# Reshaping a nanobody against YgiN, mutation by mutation

The target was the quinol monooxygenase YgiN from Paraburkholderia, and the binder was a 114-residue nanobody. All structures and outcomes here come from a structural model: they are plausible predictions that no experiment has checked.

Target sequence: MKFTVLAAASFAAVALFSNAASAAQSETLAADPVYAVVHVDIEPPKVPDALPALRAFEAQAKQDPAVASIDILQQTGAENHFTLVEVLKSKAAYDAFVSRPYVRTLRETLQPILGGPFDERLHHVMP

Starting nanobody: QVQLVETGGGLVQPGGSLRLSCTASGFTFDYYQMTWYRQAPGKQRELVAVISPGGWMTNYTDSVRGRFTISRDNTKNMVYLQMNSLKPEDTAVYYCNVKDLNSWGQGTQVTVSS

Predicted starting complex, target first:
Amino acid sequence: MKFTVLAAASFAAVALFSNAASAAQSETLAADPVYAVVHVDIEPPKVPDALPALRAFEAQAKQDPAVASIDILQQTGAENHFTLVEVLKSKAAYDAFVSRPYVRTLRETLQPILGGPFDERLHHVMP
Amino acid sequence: QVQLVETGGGLVQPGGSLRLSCTASGFTFDYYQMTWYRQAPGKQRELVAVISPGGWMTNYTDSVRGRFTISRDNTKNMVYLQMNSLKPEDTAVYYCNVKDLNSWGQGTQVTVSS
Repeated sequence: MKFTVLAAASFAAVALFSNAASAAQSETLAADPVYAVVHVDIEPPKVPDALPALRAFEAQAKQDPAVASIDILQQTGAENHFTLVEVLKSKAAYDAFVSRPYVRTLRETLQPILGGPFDERLHHVMP
Repeated sequence: QVQLVETGGGLVQPGGSLRLSCTASGFTFDYYQMTWYRQAPGKQRELVAVISPGGWMTNYTDSVRGRFTISRDNTKNMVYLQMNSLKPEDTAVYYCNVKDLNSWGQGTQVTVSS
């Protein structure tokens, strides 16, 4: 169920829904989604430590209403290199996403075991 | 037009600290990865630190890791570089940069000497 209490309308009170949650009425993928492409290089001996964190993050991101889709890619032939392709429903959704506790948990787990530069670039679909 | 203005440089003794600030304008700041570079006399500019658009990931060149901290405030369009345990080899002009727009500030001088 992707919306809030919308149907407050026809009779009662209240009902329904009337909240700051009105901003949540925009639950569909917005006209301008944000693609966050993230490159993560893990120190090779530390890959076993990173995998559970990446899997937990992926599972939570797939349930996050800000996230339209996510793919975590492991590079063939250089398996300590990962690319996260995160599609957020909007820039506001991206801003909410990066403040999630589970996203902060991933950051805190990965930061001490990075083997190379972390890179994140935001994209829009080419017009 | 894109503008980046660095402040906070100065003369400091070895072991001291400085905090650099970069004020950004003319672009949608929170969409861009931000970078600090430095250039010592007679050397090429080198990367110092990078911070992701949302501020959640950072990285550093090895020579400053553990001593320098990059941060950003997207509500004020500011990037910061906290520099602790400064060494003479940190002497350089420090630049704030938006790589994806090829935009640079004027730089701020940091001099570490006894």

Residues are numbered sequentially along each chain, without an antibody numbering scheme.

The starting design lay across a surface of helices, strand and loop. In CDR1, D30 and Y31 met target K91, while Q33 hydrogen-bonded to target D119 and the backbone of E120. CDR2 stretched from target Y94, V98 and V103 across to F118, E120 and L122. In CDR3, K99 and D100 both sat near target R121.

Each candidate was built on the best design so far, called the parent, and compared with it.

## 1. Y31W

Y31W, in CDR1, increased predicted affinity. The tyrosine had rested against target K91 alone, whereas tryptophan also reached V34, L122 and H124. Its larger ring system probably covered nonpolar surface that tyrosine had left exposed. This candidate became the parent.

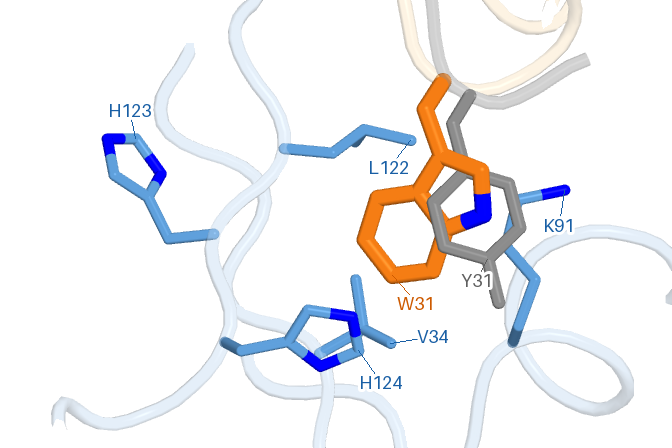
Y31W beside target V34, K91, L122, H123 and H124, with the old side chain in gray, the new one in orange and target residues in blue. The close-ups each come from a single predicted structure, whose polar contacts are dashed; some don't hold up in repeat predictions, and the text doesn't count them.

## 2. M57F

With M57F, in CDR2, the candidate ranked worse. Methionine had lain against target L114 and F118, while phenylalanine leaned on R107. The binder's W56 traded target V103 for S99 and R104, and its G54 lost a backbone hydrogen bond to target Y94. In this parent, the rigid ring seemed to unsettle its neighbors. The mutation was dropped.

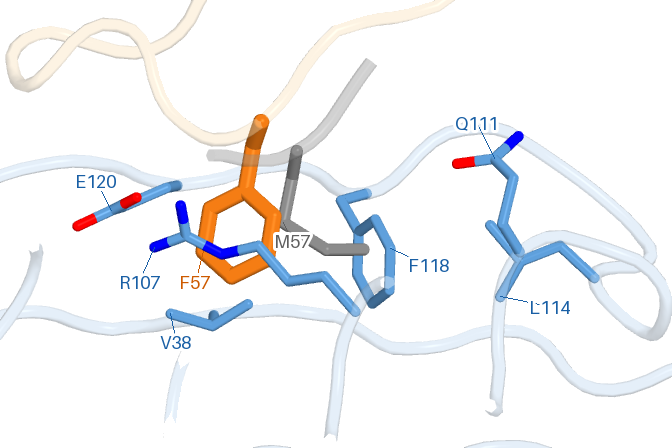
M57F with target R107, L114 and F118.

## 3. G54Y

The predicted effect of G54Y, in CDR2, was strongly negative. Glycine had hydrogen-bonded through its backbone to target Y94, and with tyrosine there the model could not place the nanobody reliably. The loop may have run too close to the target helix to admit a ring. The parent was kept.

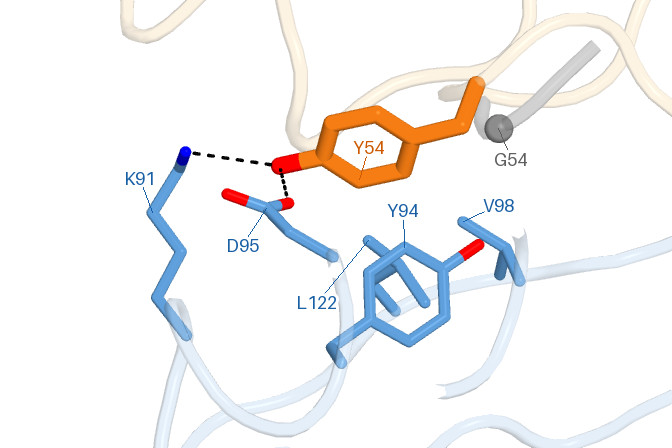
G54Y near target Y94, D95 and V98.

## 4. G54I

G54I also ranked far lower and was discarded. Again, no dependable binding mode emerged to compare with glycine's bond to target Y94. Both an aromatic and a branched side chain had fared badly, suggesting that the position needed glycine's small size or backbone freedom.

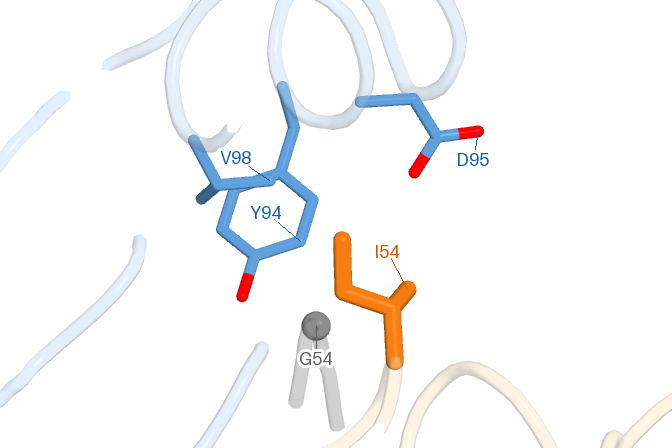
G54I near target Y94, D95 and V98.

## 5. K99Q

K99Q, in CDR3, outperformed the parent in silico. Lysine had put a positive charge near target R121, while neutral glutamine made no consistent contact. Relief of repulsion was the likely benefit, although the binder's W56 and M57 also adjusted their packing. The mutation was carried forward alongside Y31W.

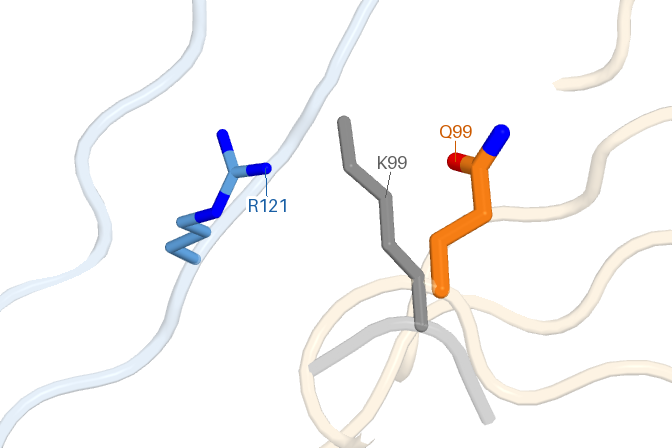
K99Q beside target R121.

## 6. I51R

Predicted affinity fell sharply with I51R, at the start of CDR2. Isoleucine had only grazed target F118, yet arginine left the model without a convincing complex. This position usually points into a nanobody's core, so a long, charged side chain may have disturbed the loop's support. Isoleucine stayed.

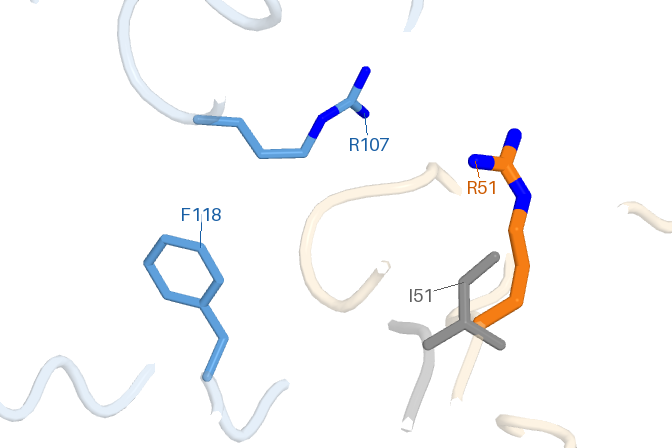
I51R with target R107 and F118.

## 7. N59E

N59E, in CDR2, ranked worse. Asparagine had touched target L114 and F118 and hydrogen-bonded to the backbone of G116. Glutamate kept the packing but bonded to target Q111 instead. Its side chain cannot donate a hydrogen bond as asparagine's can, and in this pose the exchange was apparently a poor one. The parent was unchanged.

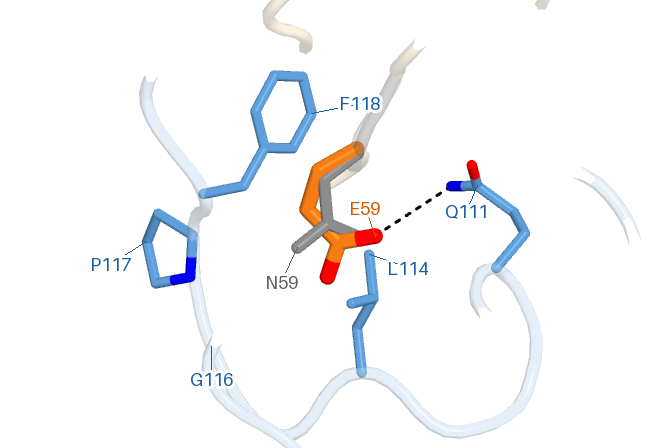
N59E among target Q111, L114, G116, P117 and F118.

## 8. W56N and M57F

Together, the CDR2 mutations W56N and M57F increased predicted affinity, and the pose shifted. Tryptophan had spread over target V38, V98, V103, L106 and E120, with hydrogen bonds to R107 and E120. The smaller asparagine touched target V98 and used its backbone to bond to R104. Position 57 left target L114 and F118, and its new ring settled against V98, V103, R104 and R107.

Elsewhere, the binder's Q33 gained a hydrogen bond to the backbone of target F118, its Q99 gained one to target D119, and its V50 moved from target F118 to P117.

M57F alone had ranked worse on an earlier parent, so shrinking residue 56 plausibly freed room for the ring. W56N was never tried alone, and the credit belonged to the pair. Both were carried forward.

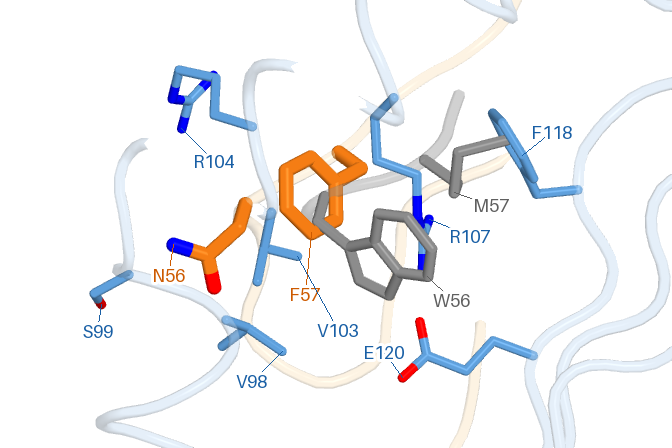
W56N and M57F with target V98, V103, R104, R107, F118 and E120.

## 9. N59E

On the new parent, N59E ranked higher. Asparagine now touched only target P117 and no longer had a G116 hydrogen bond to lose. The longer glutamate lay against target Q111, P117 and F118, so added reach was a likelier explanation than charge. A changed pose had apparently reversed the value of the same mutation, and it joined the parent.

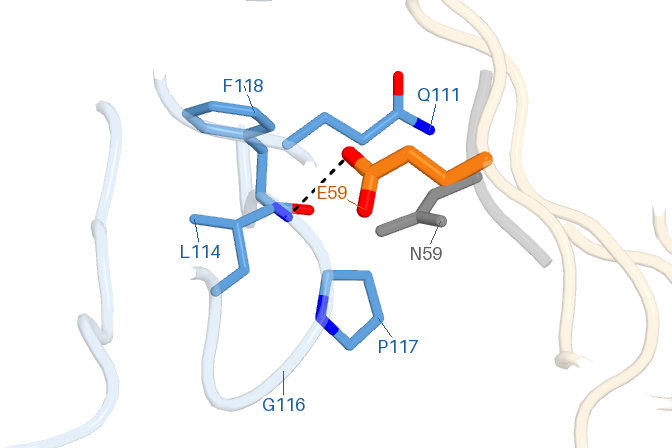
N59E with target Q111, P117 and F118.

## 10. F57Y

F57Y underperformed by a wide margin in silico. Phenylalanine had nestled among target V98, V103, R104 and R107. Tyrosine kept only R107 of these and turned toward F118, while the binder's N56 lost its backbone bond to target R104. The patch may have had no place for an extra hydroxyl. The parent stood.

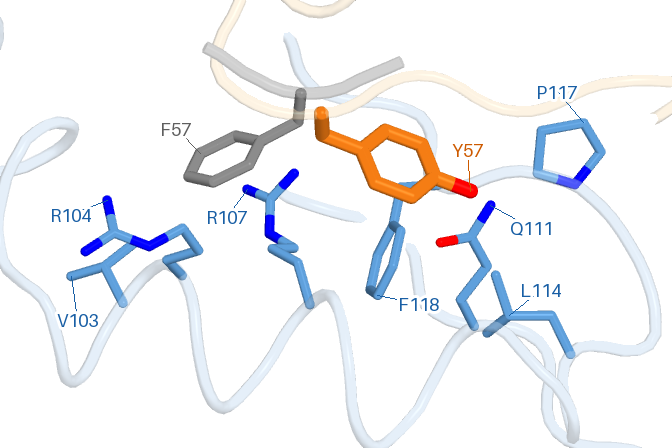
F57Y with target V103, R104, R107 and F118.

## 11. F57D

With F57D, predicted affinity decreased greatly, and the model found no trustworthy pose. Aspartate might seem a natural partner for target R104 and R107, but phenylalanine had also covered V98 and V103. A short, charged group was probably a poor substitute on that greasy surface. It was not kept.

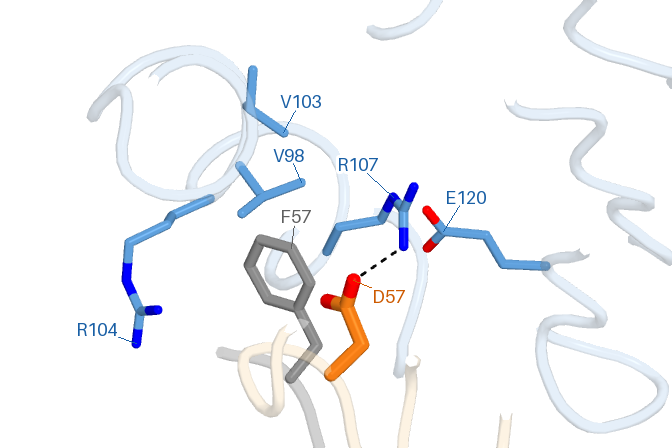
F57D near target V98, V103, R104 and R107.

## 12. D30S

D30S, in CDR1, left the ranking essentially unchanged. Aspartate had formed a salt bridge with target K91, whereas serine only brushed K91 and L122. The bridge seemed to add little, as is common for charge pairs exposed to water. The parent kept D30.

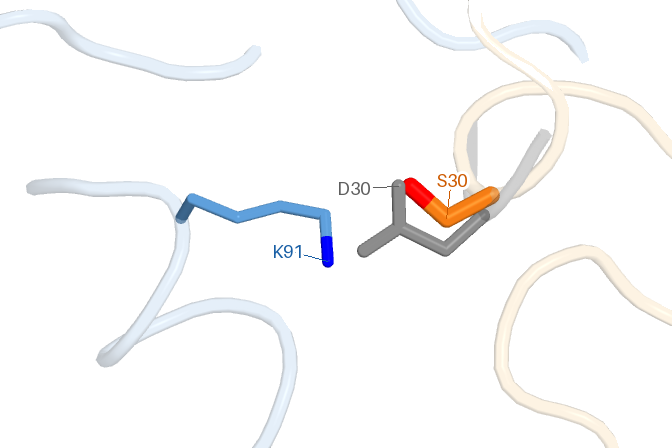
D30S beside target K91.

## 13. E59P

E59P ranked far worse. Glutamate's contacts with target Q111, P117 and F118 gave way to proline's with L114. The binder's F57 slid from target V98 and V103 toward Q111, L114 and F118, and its N56 lost the bond to target R104. Proline's constrained backbone probably distorted this stretch of CDR2. Glutamate was retained.

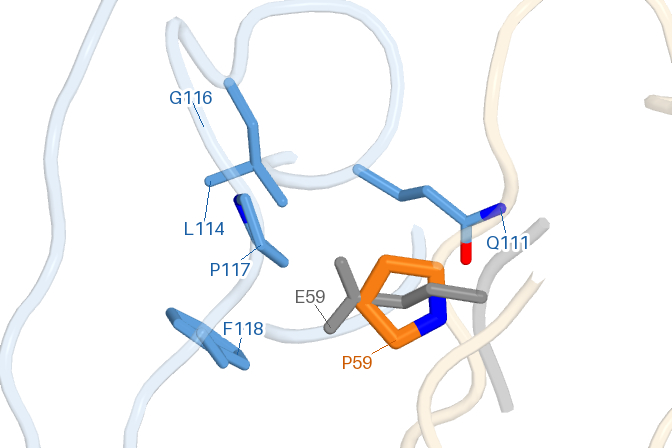
E59P among target Q111, L114, P117 and F118.

## 14. D30V and P53L

Combining D30V in CDR1 with P53L in CDR2 had a large negative predicted effect. Valine gave up the salt bridge to target K91 and found no lasting partner. Leucine touched target E120 and L122, as proline had, but the binder's W31 lost target V34 and H123. Since serine had been tolerated at position 30, the lost bridge alone seemed an unlikely cause. Either mutation could have displaced W31, and neither was kept.

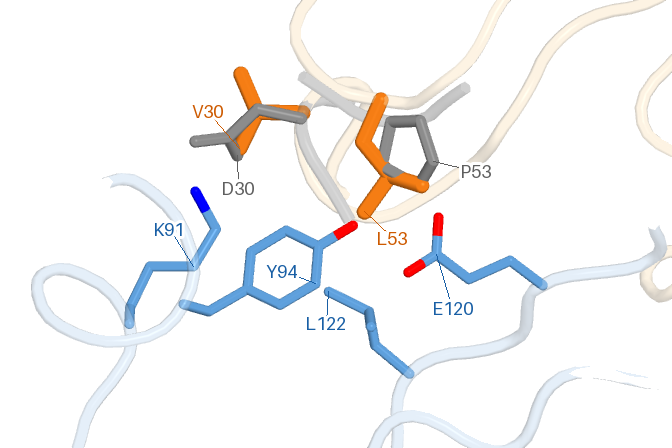
D30V and P53L with target K91, Y94, E120 and L122.

## 15. Q33H and E59V

The candidate with Q33H in CDR1 and E59V in CDR2 ranked much lower. In the parent, Q33 had hydrogen-bonded to the backbone of target F118 and E120, and E59 had lain against target Q111, P117 and F118. The new complex was too uncertain to interpret. Both replacements were shorter and less flexible, but their effects could not be separated. Both were dropped.

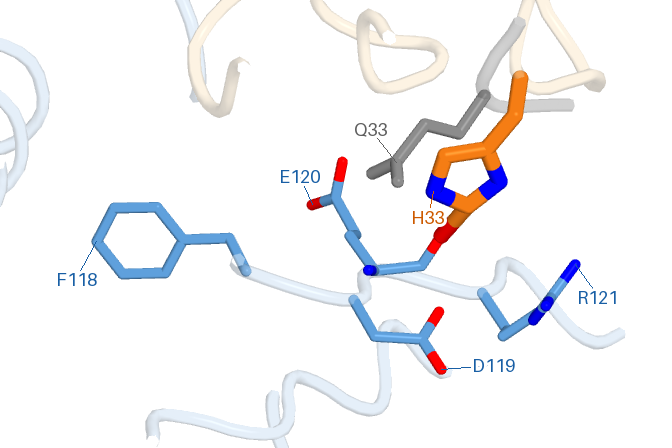
Q33H beside target F118, D119, E120 and R121.

## 16. F57M

F57M, which restored the original residue, sharply decreased predicted affinity. Methionine touched target R107 and F118 but abandoned V98, V103 and R104. The binder's N56 lost its bond to target R104, and its V50 slipped back from target P117 to F118. Being nonpolar was apparently not enough without the ring's shape. Phenylalanine remained.

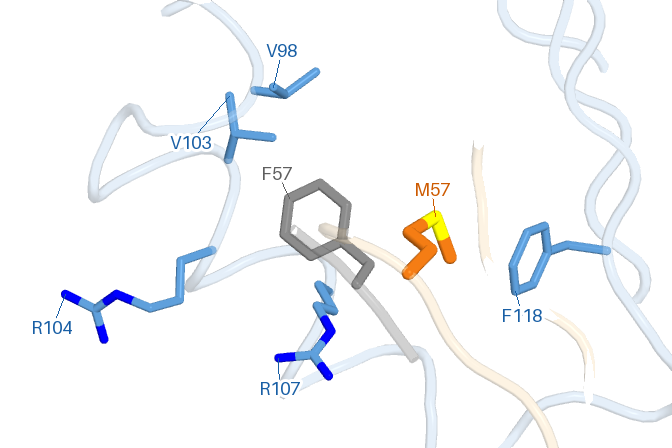
F57M with target V98, V103, R104, R107 and F118.

## 17. F57H

F57H fell far below the parent in silico and was set aside. Like tyrosine and methionine, histidine lay against target R107 and F118, away from V98 and V103, and the bond between binder N56 and target R104 vanished. Taken together, the variants suggested that the site preferred a side chain both flat and nonpolar.

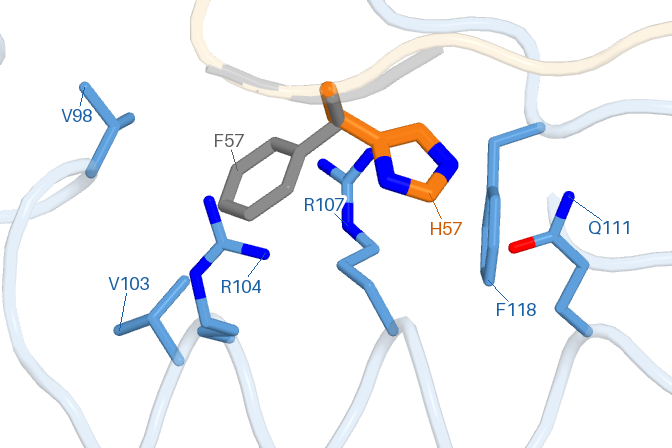
F57H with target V98, V103, R104, R107 and F118.

## 18. D30Q

The predicted effect of D30Q was negative. Glutamine lost the salt bridge to target K91 and made only glancing contact with K91 and L122. Serine had done the same at no clear cost, so the contacts did not explain the difference. The parent was kept.

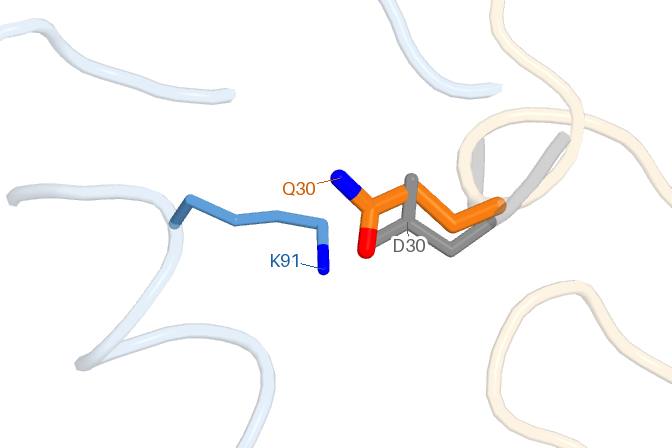
D30Q beside target K91.

## The best design

Candidate 9 was the best overall, carrying Y31W, W56N, M57F, N59E and K99Q. It ranked far better than the starting design, and its interface was predicted with confidence.

Final nanobody: QVQLVETGGGLVQPGGSLRLSCTASGFTFDWYQMTWYRQAPGKQRELVAVISPGGNFTEYTDSVRGRFTISRDNTKNMVYLQMNSLKPEDTAVYYCNVQDLNSWGQGTQVTVSS

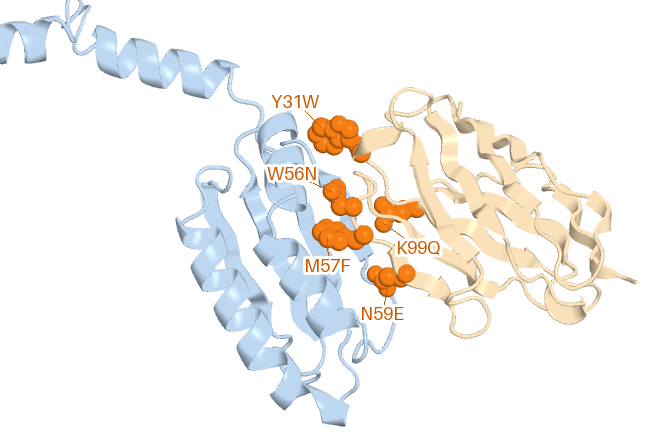
The whole final complex, with the target in pale blue, the binder in pale orange and the side chains that differ from the start as orange spheres.

## What this target wants from a binder

The predictions favor two aromatic anchors. Tryptophan at binder position 31 covers target V34, K91 and L122 through H124. Phenylalanine at 57, paired with the smaller N56, fits against target V98, V103, R104 and R107. Tyrosine, histidine, methionine and aspartate all ranked far below it.

Between those patches, the modelled binder uses Q33 to hydrogen-bond to the backbone of target F118 and E120, and P53 to rest on target E120 and L122. Framework L47 joins V50 and E59 around target P117, though glutamate at 59 was favored only after the pose shifted. Near target R121, the predictions favor neutral glutamine at 99 beside the salt-bridging D100. Position 30 can take aspartate or serine.

The model disfavors bulky side chains at binder position 54, arginine at 51, proline at 59, glutamine at 30 and a positive charge facing target R121.